# A nanobody against a bacterial plasmid stabilization protein

The surface we looked at, on a bacterial plasmid stabilization protein, was made mostly of two helices and a strand near the N-terminus. Our binder was a nanobody that covered it with its three CDR loops and some framework.

Here is the target: MSKPLQVEVSALAAAQILAAEAWWRLNRPKAPNAIREELERASSLLATQPQIGTRARNVSLLGVRRLHLARIRYDVYYRVVAMPKQLEILAFWHTSRGINPPI

And here is the starting nanobody: EVQLAESGGGLVEPGGSLRLSCAASGRTSSIYAMGWGRQAPGKQRELVATIDRKGETYYVDSVKGRFTISRDNAKNTVYLQMNSLKPEDTAVYYCNALMIYPGGPFDLSWGQGTQVTVSS

Computed backbone of the complex, before any changes:
């Protein structure tokens, strides 16, 4: 078992997470913490097993993977970078949108 | 826990400028990004601008070139400089923050909001 990668969140991904959480609390009040819970679970998993997601062929950046979060119907787009080695969360994107994330 | 306090809203004519401020307090070392959203009457809250720990920024297309987000780390404060204001920028502006605490919990916070009104 490898040491967990340091996690970073891009400005775009942070904006998307904040918007999703605000929407979720208003529209899904019976599970108000679902966005937070799924992100915590996903980031912990990806920090130790970053290869578990699928390759994201629908974006311009190289080396991007995608993890589907079925409970909330969002995908987390991420990659591992070097110098320093870390996990970058690049986008947080609802699976029902008809366009790809702008990365 | 992080507390956010916005200020700087007001009434301004089209083409004018305003500068919003948001001071963060509490566990500010756990903040990974700060930013601004807005909500116009009868509309859903929308993103405006975000700045991350590296100082990289994101803006929605409708404000690019007119709005600038910046941060003063010594004061744990973010600013939104709003230039060339239009009536469609009228909204309550909310400061927001994303935190990751030691041990991994995510937290998200929104401020109470400050009104910006752009009208002649």
């Amino acid at each position: 078992m490898s040491k967990p990668l340091q996690v970073e969140v891009s400005a775009l991904a942070a904006a998307q997470i904040l918007a999703a959480e605000a929407w979720w609390r208003l529209n899904r009040p019976k599970a108000p913490n679902a966005i937070r819970e799924e992100l915590e679970r996903a980031s912990s998993l990806l920090a130790t097993q970053p290869q578990i997601g699928t390759r994201a062929r629908n974006v311009s950046l190289l080396g991007v993977r995608r993890l589907h979060l079925a409970r909330i119907r969002y995908d987390v787009y991420y990659r591992v970078v070097a110098m320093p080695k870390q996990l970058e969360i690049l986008a947080f994107w609802h699976t029902s949108r008809g366009i790809n994330p702008p990365i | 826990e992080v507390q956010l306090a916005e200020s700087g809203g007001g009434l301004v004519e089209p083409g004018g400028s305003l500068r919003l401020s948001c001071a963060a307090s509490g566990r500010t070392s756990s903040i990974y990004a700060m930013g601004w959203g807005r909500q116009a009457p009868g509309k859903q809250r929308e993103l405006v601008a975000t700045i991350d720990r590296k100082g990289e920024t994101y803006y929605v297309d409708s404000v690019k070139g007119r709005f600038t987000i910046s941060r003063d780390n010594a004061k744990n404060t973010v600013y939104l400089q709003m230039n060339s204001l239009k009536p469609e920028d009228t909204a309550v502006y909310y400061c927001n923050a994303l935190m990751i605490y030691p041990g991994g919990p995510f937290d998200l916070s929104w401020g109470q909001g400050t009104q910006v009104t752009v009208s002649s």

Every structure and binding outcome here was computed, not measured. Numbering ran sequentially along each chain, with no antibody scheme. Each mutant was built on, and compared with, the best design so far, the baseline.

## The helices and the N-terminal strand

Introducing arginine in place of Phe106 and asparagine in place of Leu108, both in CDR3, increased the predicted affinity. Phe106 had rested on the target's Leu39, Glu40 and Ser43, whereas arginine only grazed its Arg36. Asn108 traded leucine's packing for hydrogen bonds to the target's Glu21 and Arg36. An amide plausibly suited those charged neighbours, but neither mutation was isolated. Both entered the baseline.

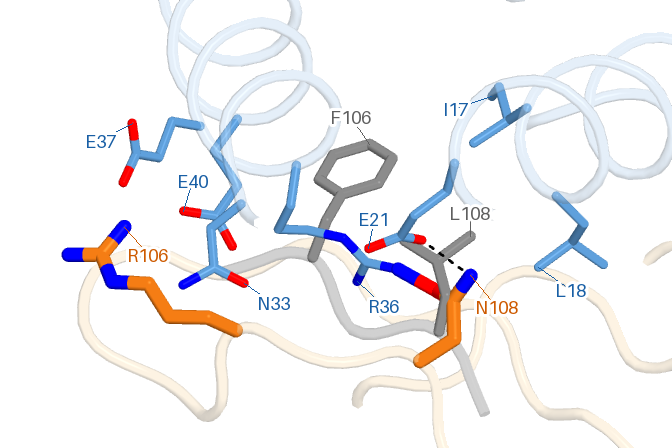
Arg106 and Asn108 near the target's Glu21, Arg36 and Glu40, with old side chains gray, new ones orange and target residues blue. Dashes in these pictures mark polar contacts in a single prediction; some don't hold up in repeat predictions, and the text doesn't count them.

With arginine in place of Tyr32 in CDR1 and valine in place of Leu98 in CDR3, predicted binding rose. Tyrosine had lain against the target's Val7 and Val9; arginine hydrogen-bonded to the Val7 backbone and lay along Glu8 and Val9, perhaps helped by Glu8's opposite charge. Valine kept leucine's hydrophobic partners and added the target's Leu18. We carried both forward.

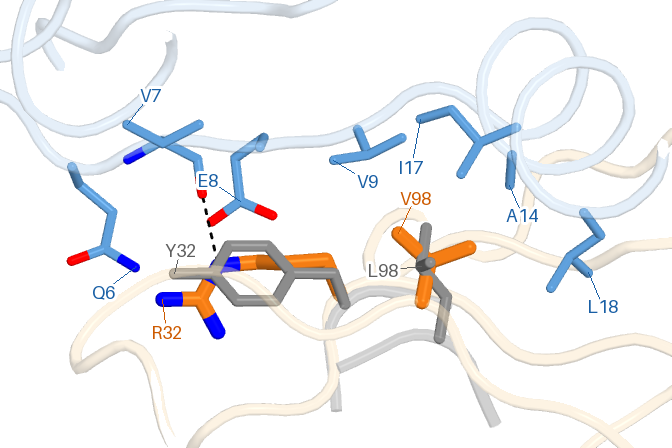
Arg32 and Val98 with the target's Val7, Glu8, Val9 and Leu18.

The mutant with valine in place of Ile51 and asparagine in place of Asp52, in CDR2, seemed in the model to bind about as strongly as the baseline. Position 51 hardly met the target either way. Aspartate had sat against the target's Ser10 and Ala11, bonding to the Ala11 backbone; asparagine bonded to the Val9 backbone instead. The charge appeared dispensable, and the baseline stood.

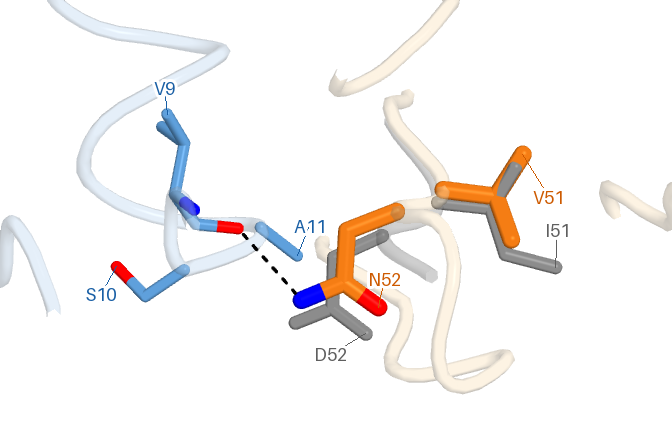
Val51 and Asn52 beside the target's Val9, Ser10 and Ala11.

Introducing methionine in place of Arg106 increased the predicted affinity. Arginine had leaned on the target's Arg36, a like charge, while methionine settled against its Ile17, Leu39 and Ser43. The pose shifted: the binder's Val98 lost some packing, but its Gly103 and Gly104 gained backbone hydrogen bonds to the target, at Ser43 and Ser44. A flexible, greasy side chain apparently suited this largely hydrophobic patch. This became the baseline.

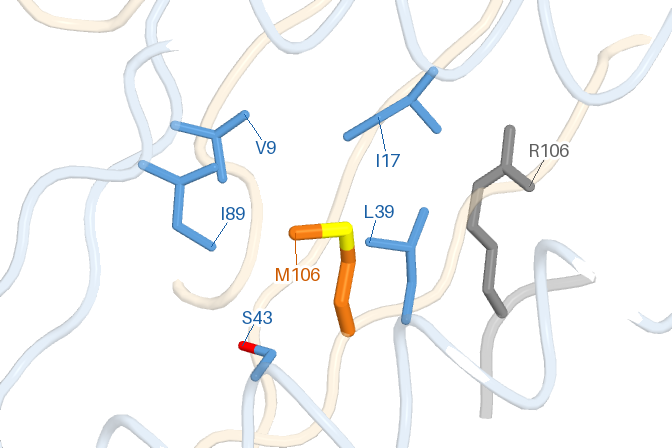
Met106 among the target's Ile17, Leu39 and Ser43, with the old binder laid onto the new pose.

## CDR2, CDR3 and their neighbours

With methionine in place of Tyr58, predicted binding stayed level. Both side chains covered the target's Ala11, Leu12 and Ala15, suggesting that this nonpolar patch did not need a ring. We kept tyrosine.

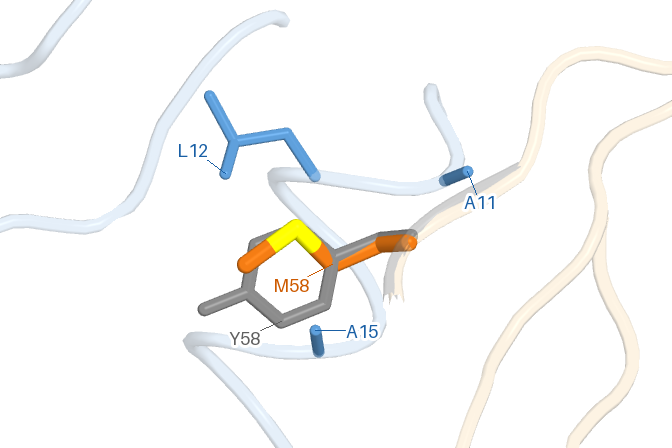
Met58 over the target's Ala11, Leu12 and Ala15.

The mutant with tyrosine in place of Asn96 and histidine in place of Asn108 was predicted to bind about as strongly as the baseline. Tyrosine retained contact with the target's Leu18 and added a hydrogen bond to its backbone. Histidine still bonded to the target's Glu21 and Arg36, and packed against both. The binder's Gly103 lost its hydrogen bond, perhaps offsetting these gains. Neither mutation was kept.

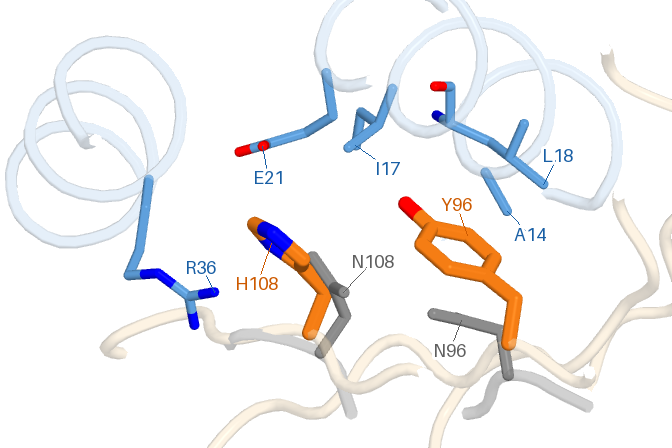
Tyr96 and His108 near the target's Leu18, Glu21 and Arg36.

Introducing asparagine in place of Arg32 and valine in place of Gly103 decreased the predicted affinity. Asparagine preserved the bond to the target's Val7 but no longer reached Glu8. Valine touched the target's Pro4, while the backbone bonds from binder positions 103 and 104 to the target's Ser43 and Ser44 disappeared. A branched residue may have distorted this glycine-rich turn, though either mutation could have been responsible. Both were dropped.

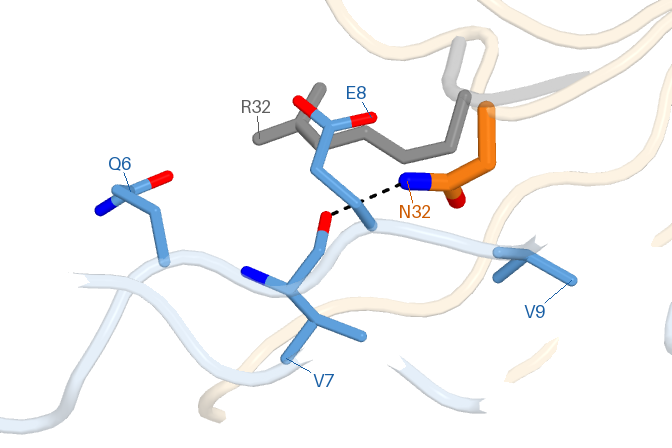
Asn32 beside the target's Val7, Glu8 and Val9.

With leucine in place of Met106 and phenylalanine in place of Asn108, predicted binding held level. Of methionine's partners on the target, leucine kept only Leu39. Phenylalanine gave up the hydrogen bond to the target's Glu21 but spread over Ile17, Leu18, Glu21, Ile35 and Arg36. Packing gained at one position may have balanced packing lost at the other, and the baseline remained.

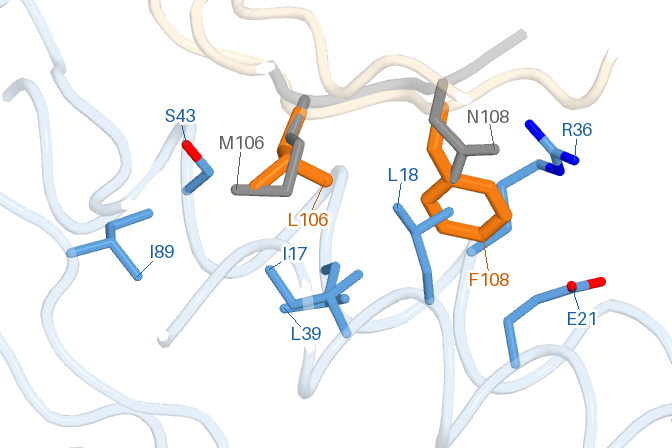
Leu106 and Phe108 with the target's Ile17, Leu18, Glu21, Arg36 and Leu39.

The mutant with arginine in place of Lys54 and histidine in place of Gly104 seemed, by prediction, to bind less strongly than the baseline. Arginine maintained lysine's salt bridge to the target's Glu88. Histidine merely brushed its Glu40, and the turn's bonds to its Ser43 and Ser44 were gone. That made the lost glycine the likelier cause, and we kept neither mutation.

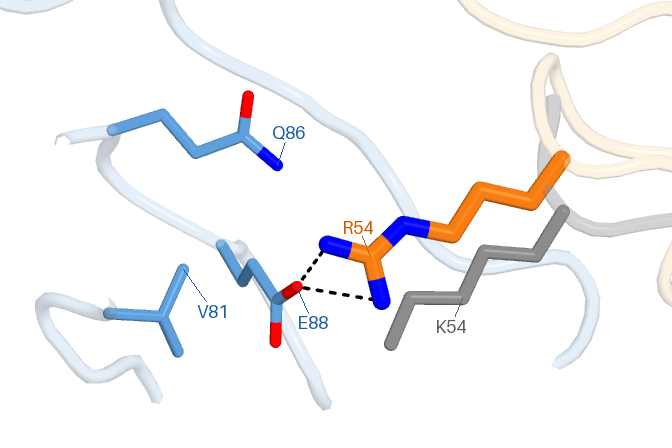
Arg54 near the target's Val81, Gln86 and Glu88.

Introducing lysine in place of Ile100 lowered the predicted affinity. Isoleucine had packed against the target's Val7 and Val9. Lysine lost Val9 and hydrogen-bonded to the target's Ser44, while the neighbouring glycines lost bonds of their own. A charged group was probably a poor match for those valines, so isoleucine stayed.

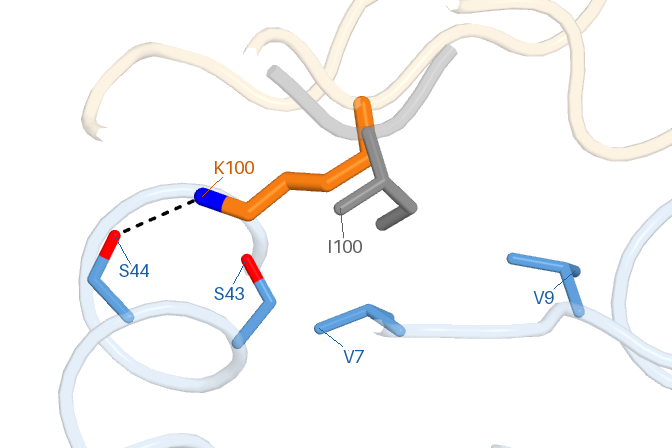
Lys100 with the target's Val7, Val9, Ser43 and Ser44.

## The strand and the start of the first helix

With serine in place of Arg32 and tyrosine in place of Asp52, predicted binding fell sharply. The model could not place this nanobody reliably, so there were no new contacts to interpret. Serine may have been too short to lie along the target's strand, or tyrosine too bulky beside its Ser10 and Ala11. We discarded both.

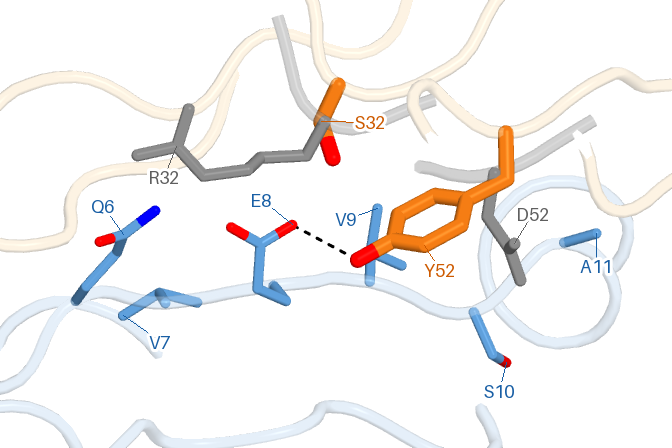
Ser32 and Tyr52, in an uncertain pose, with the target's Gln6 through Ala11.

The mutant with leucine in place of Asp52 was predicted to bind far less strongly than the baseline. Leucine touched the target's Val9, Ser10 and Ala11 but could not replace the hydrogen bond to Ala11, and the binder's Arg32 lost its hold on the strand. Given that asparagine had been tolerated, this site seemed to want a short polar group that could meet the backbone. Aspartate stayed.

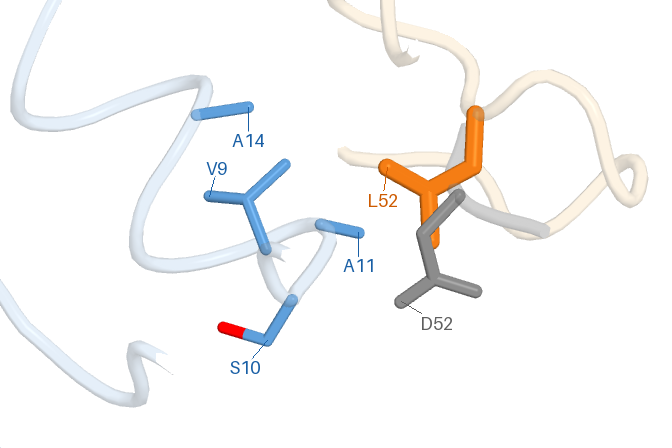
Leu52 against the target's Val9, Ser10 and Ala11.

Introducing phenylalanine in place of Tyr58 and aspartate in place of Val98 decreased the predicted affinity. Phenylalanine covered the same patch as tyrosine. Aspartate abandoned the target's Val9 for a salt bridge with its Arg36, while the binder's Asp107 lost that same bridge and Met106 lost packing. A charge in hydrophobic surroundings was the more plausible culprit. Neither mutation was retained.

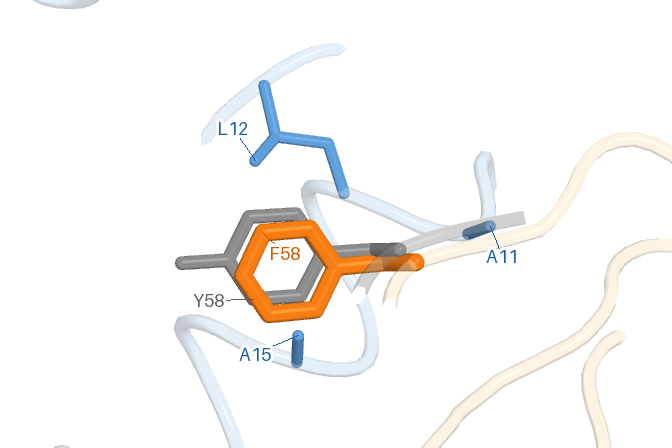
Phe58 over the target's Ala11, Leu12 and Ala15.

## Charged residues and nearby packing

With tryptophan in place of Asp107, predicted binding stayed level. The salt bridge to the target's Arg36 gave way to packing against that arginine, and the binder's Asn108 lost its backbone bond there. The ring apparently compensated, but we kept aspartate.

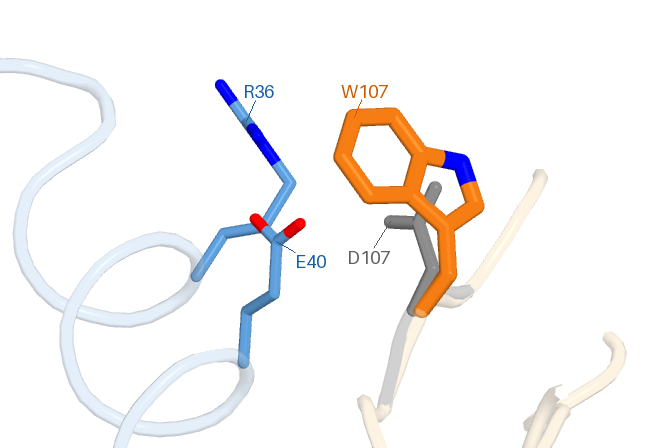
Trp107 near the target's Arg36 and Glu40.

The mutant with glutamate in place of Asp52 and isoleucine in place of Met106 seemed in the model to bind less strongly than the baseline. The longer acid missed the bond to the target's Ala11, and the binder's Arg32 again came off the strand. Isoleucine contacted the target's Ser43 but lost Ile17 and Leu39. Either change could have explained the drop, and both were set aside.

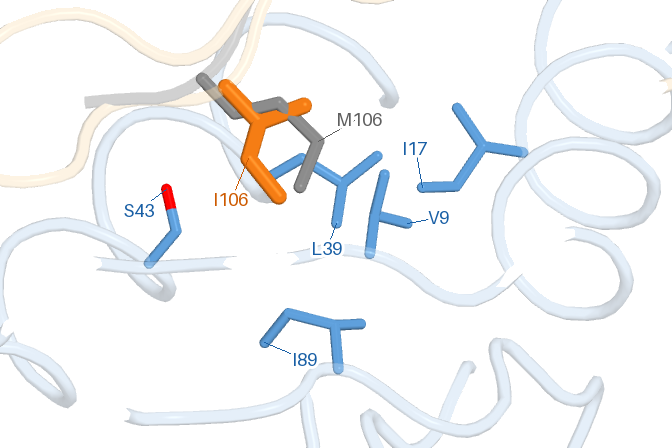
Ile106 with the target's Ile17, Leu39 and Ser43.

Introducing asparagine in place of Lys54 and histidine in place of Ile100 greatly decreased the predicted affinity. Asparagine lost the bridge to the target's Glu88 and found no stable partner. Histidine, like lysine at 100, kept the target's Val7 but lost Val9, and the glycine turn came unbonded. We could not apportion the loss, and kept neither.

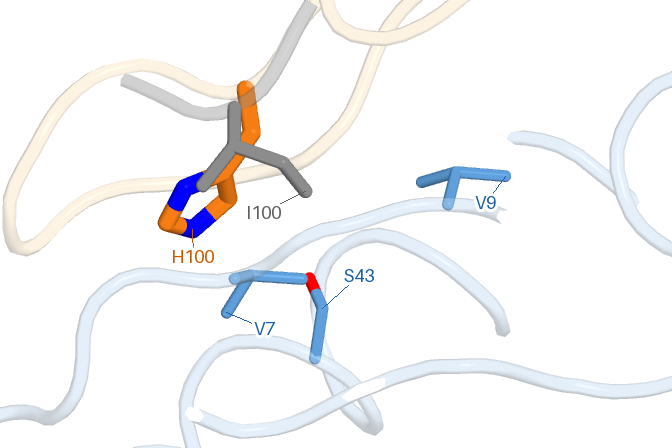
His100 near the target's Val7, Val9 and Ser43.

With phenylalanine in place of Lys54, predicted binding stayed level. Lysine had paired with the target's Glu88 but also sat near its positive Arg79; phenylalanine rested on its Glu8 instead. Attraction and repulsion may have largely cancelled, leaving that bridge expendable. The baseline was unchanged.

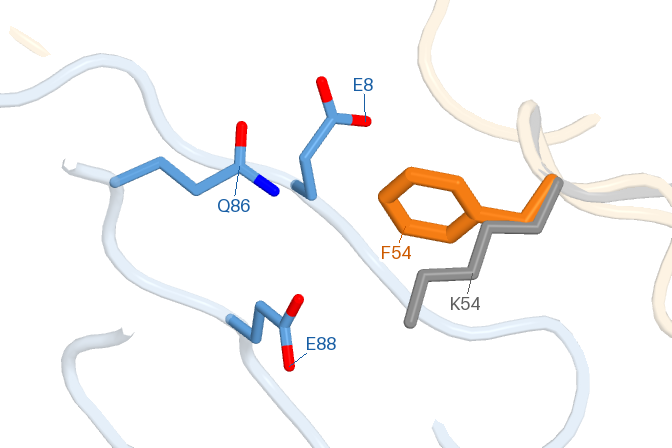
Phe54 with the target's Glu8, Gln86 and Glu88.

## The whole interface

The best design carried Arg32, Val98, Met106 and Asn108. It was predicted to bind far better than the starting nanobody, with a confidently modelled interface.

Its sequence was: EVQLAESGGGLVEPGGSLRLSCAASGRTSSIRAMGWGRQAPGKQRELVATIDRKGETYYVDSVKGRFTISRDNAKNTVYLQMNSLKPEDTAVYYCNAVMIYPGGPMDNSWGQGTQVTVSS

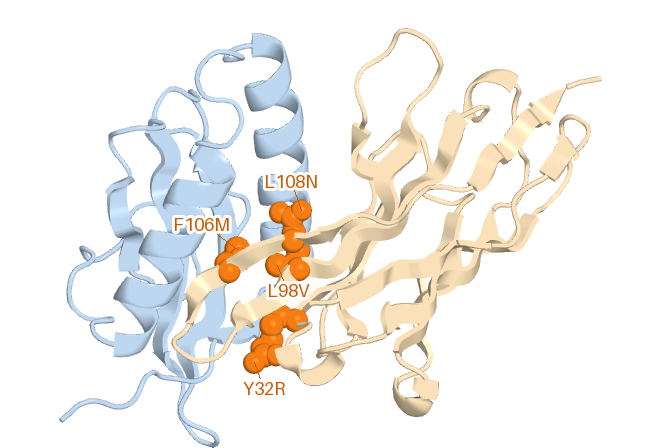
The final complex, target pale blue and binder pale orange, with side chains that differ from the start as orange spheres.

So what did this target want? The predictions favored a short polar residue at binder position 52, bonded to the backbone around the target's Val9 to Ala11, with Arg32 lying along the adjacent strand. They favored aliphatic side chains at 98 and 100 against the target's valines, methionine at 106 against its Ile17 and Leu39, and glycines at 103 and 104 bonding to its Ser43 and Ser44.

Binder positions 54, 58, 107 and 108 looked more permissive: 58 accepted methionine as well as tyrosine, 108 accepted polar or aromatic residues in paired mutations, and the salt bridges at 54 and 107 could each be traded for aromatic packing.

The predictions argued against longer or greasy side chains at 52, polar or charged ones at 100, and, less certainly, an acid at 98 or added bulk in the glycine turn.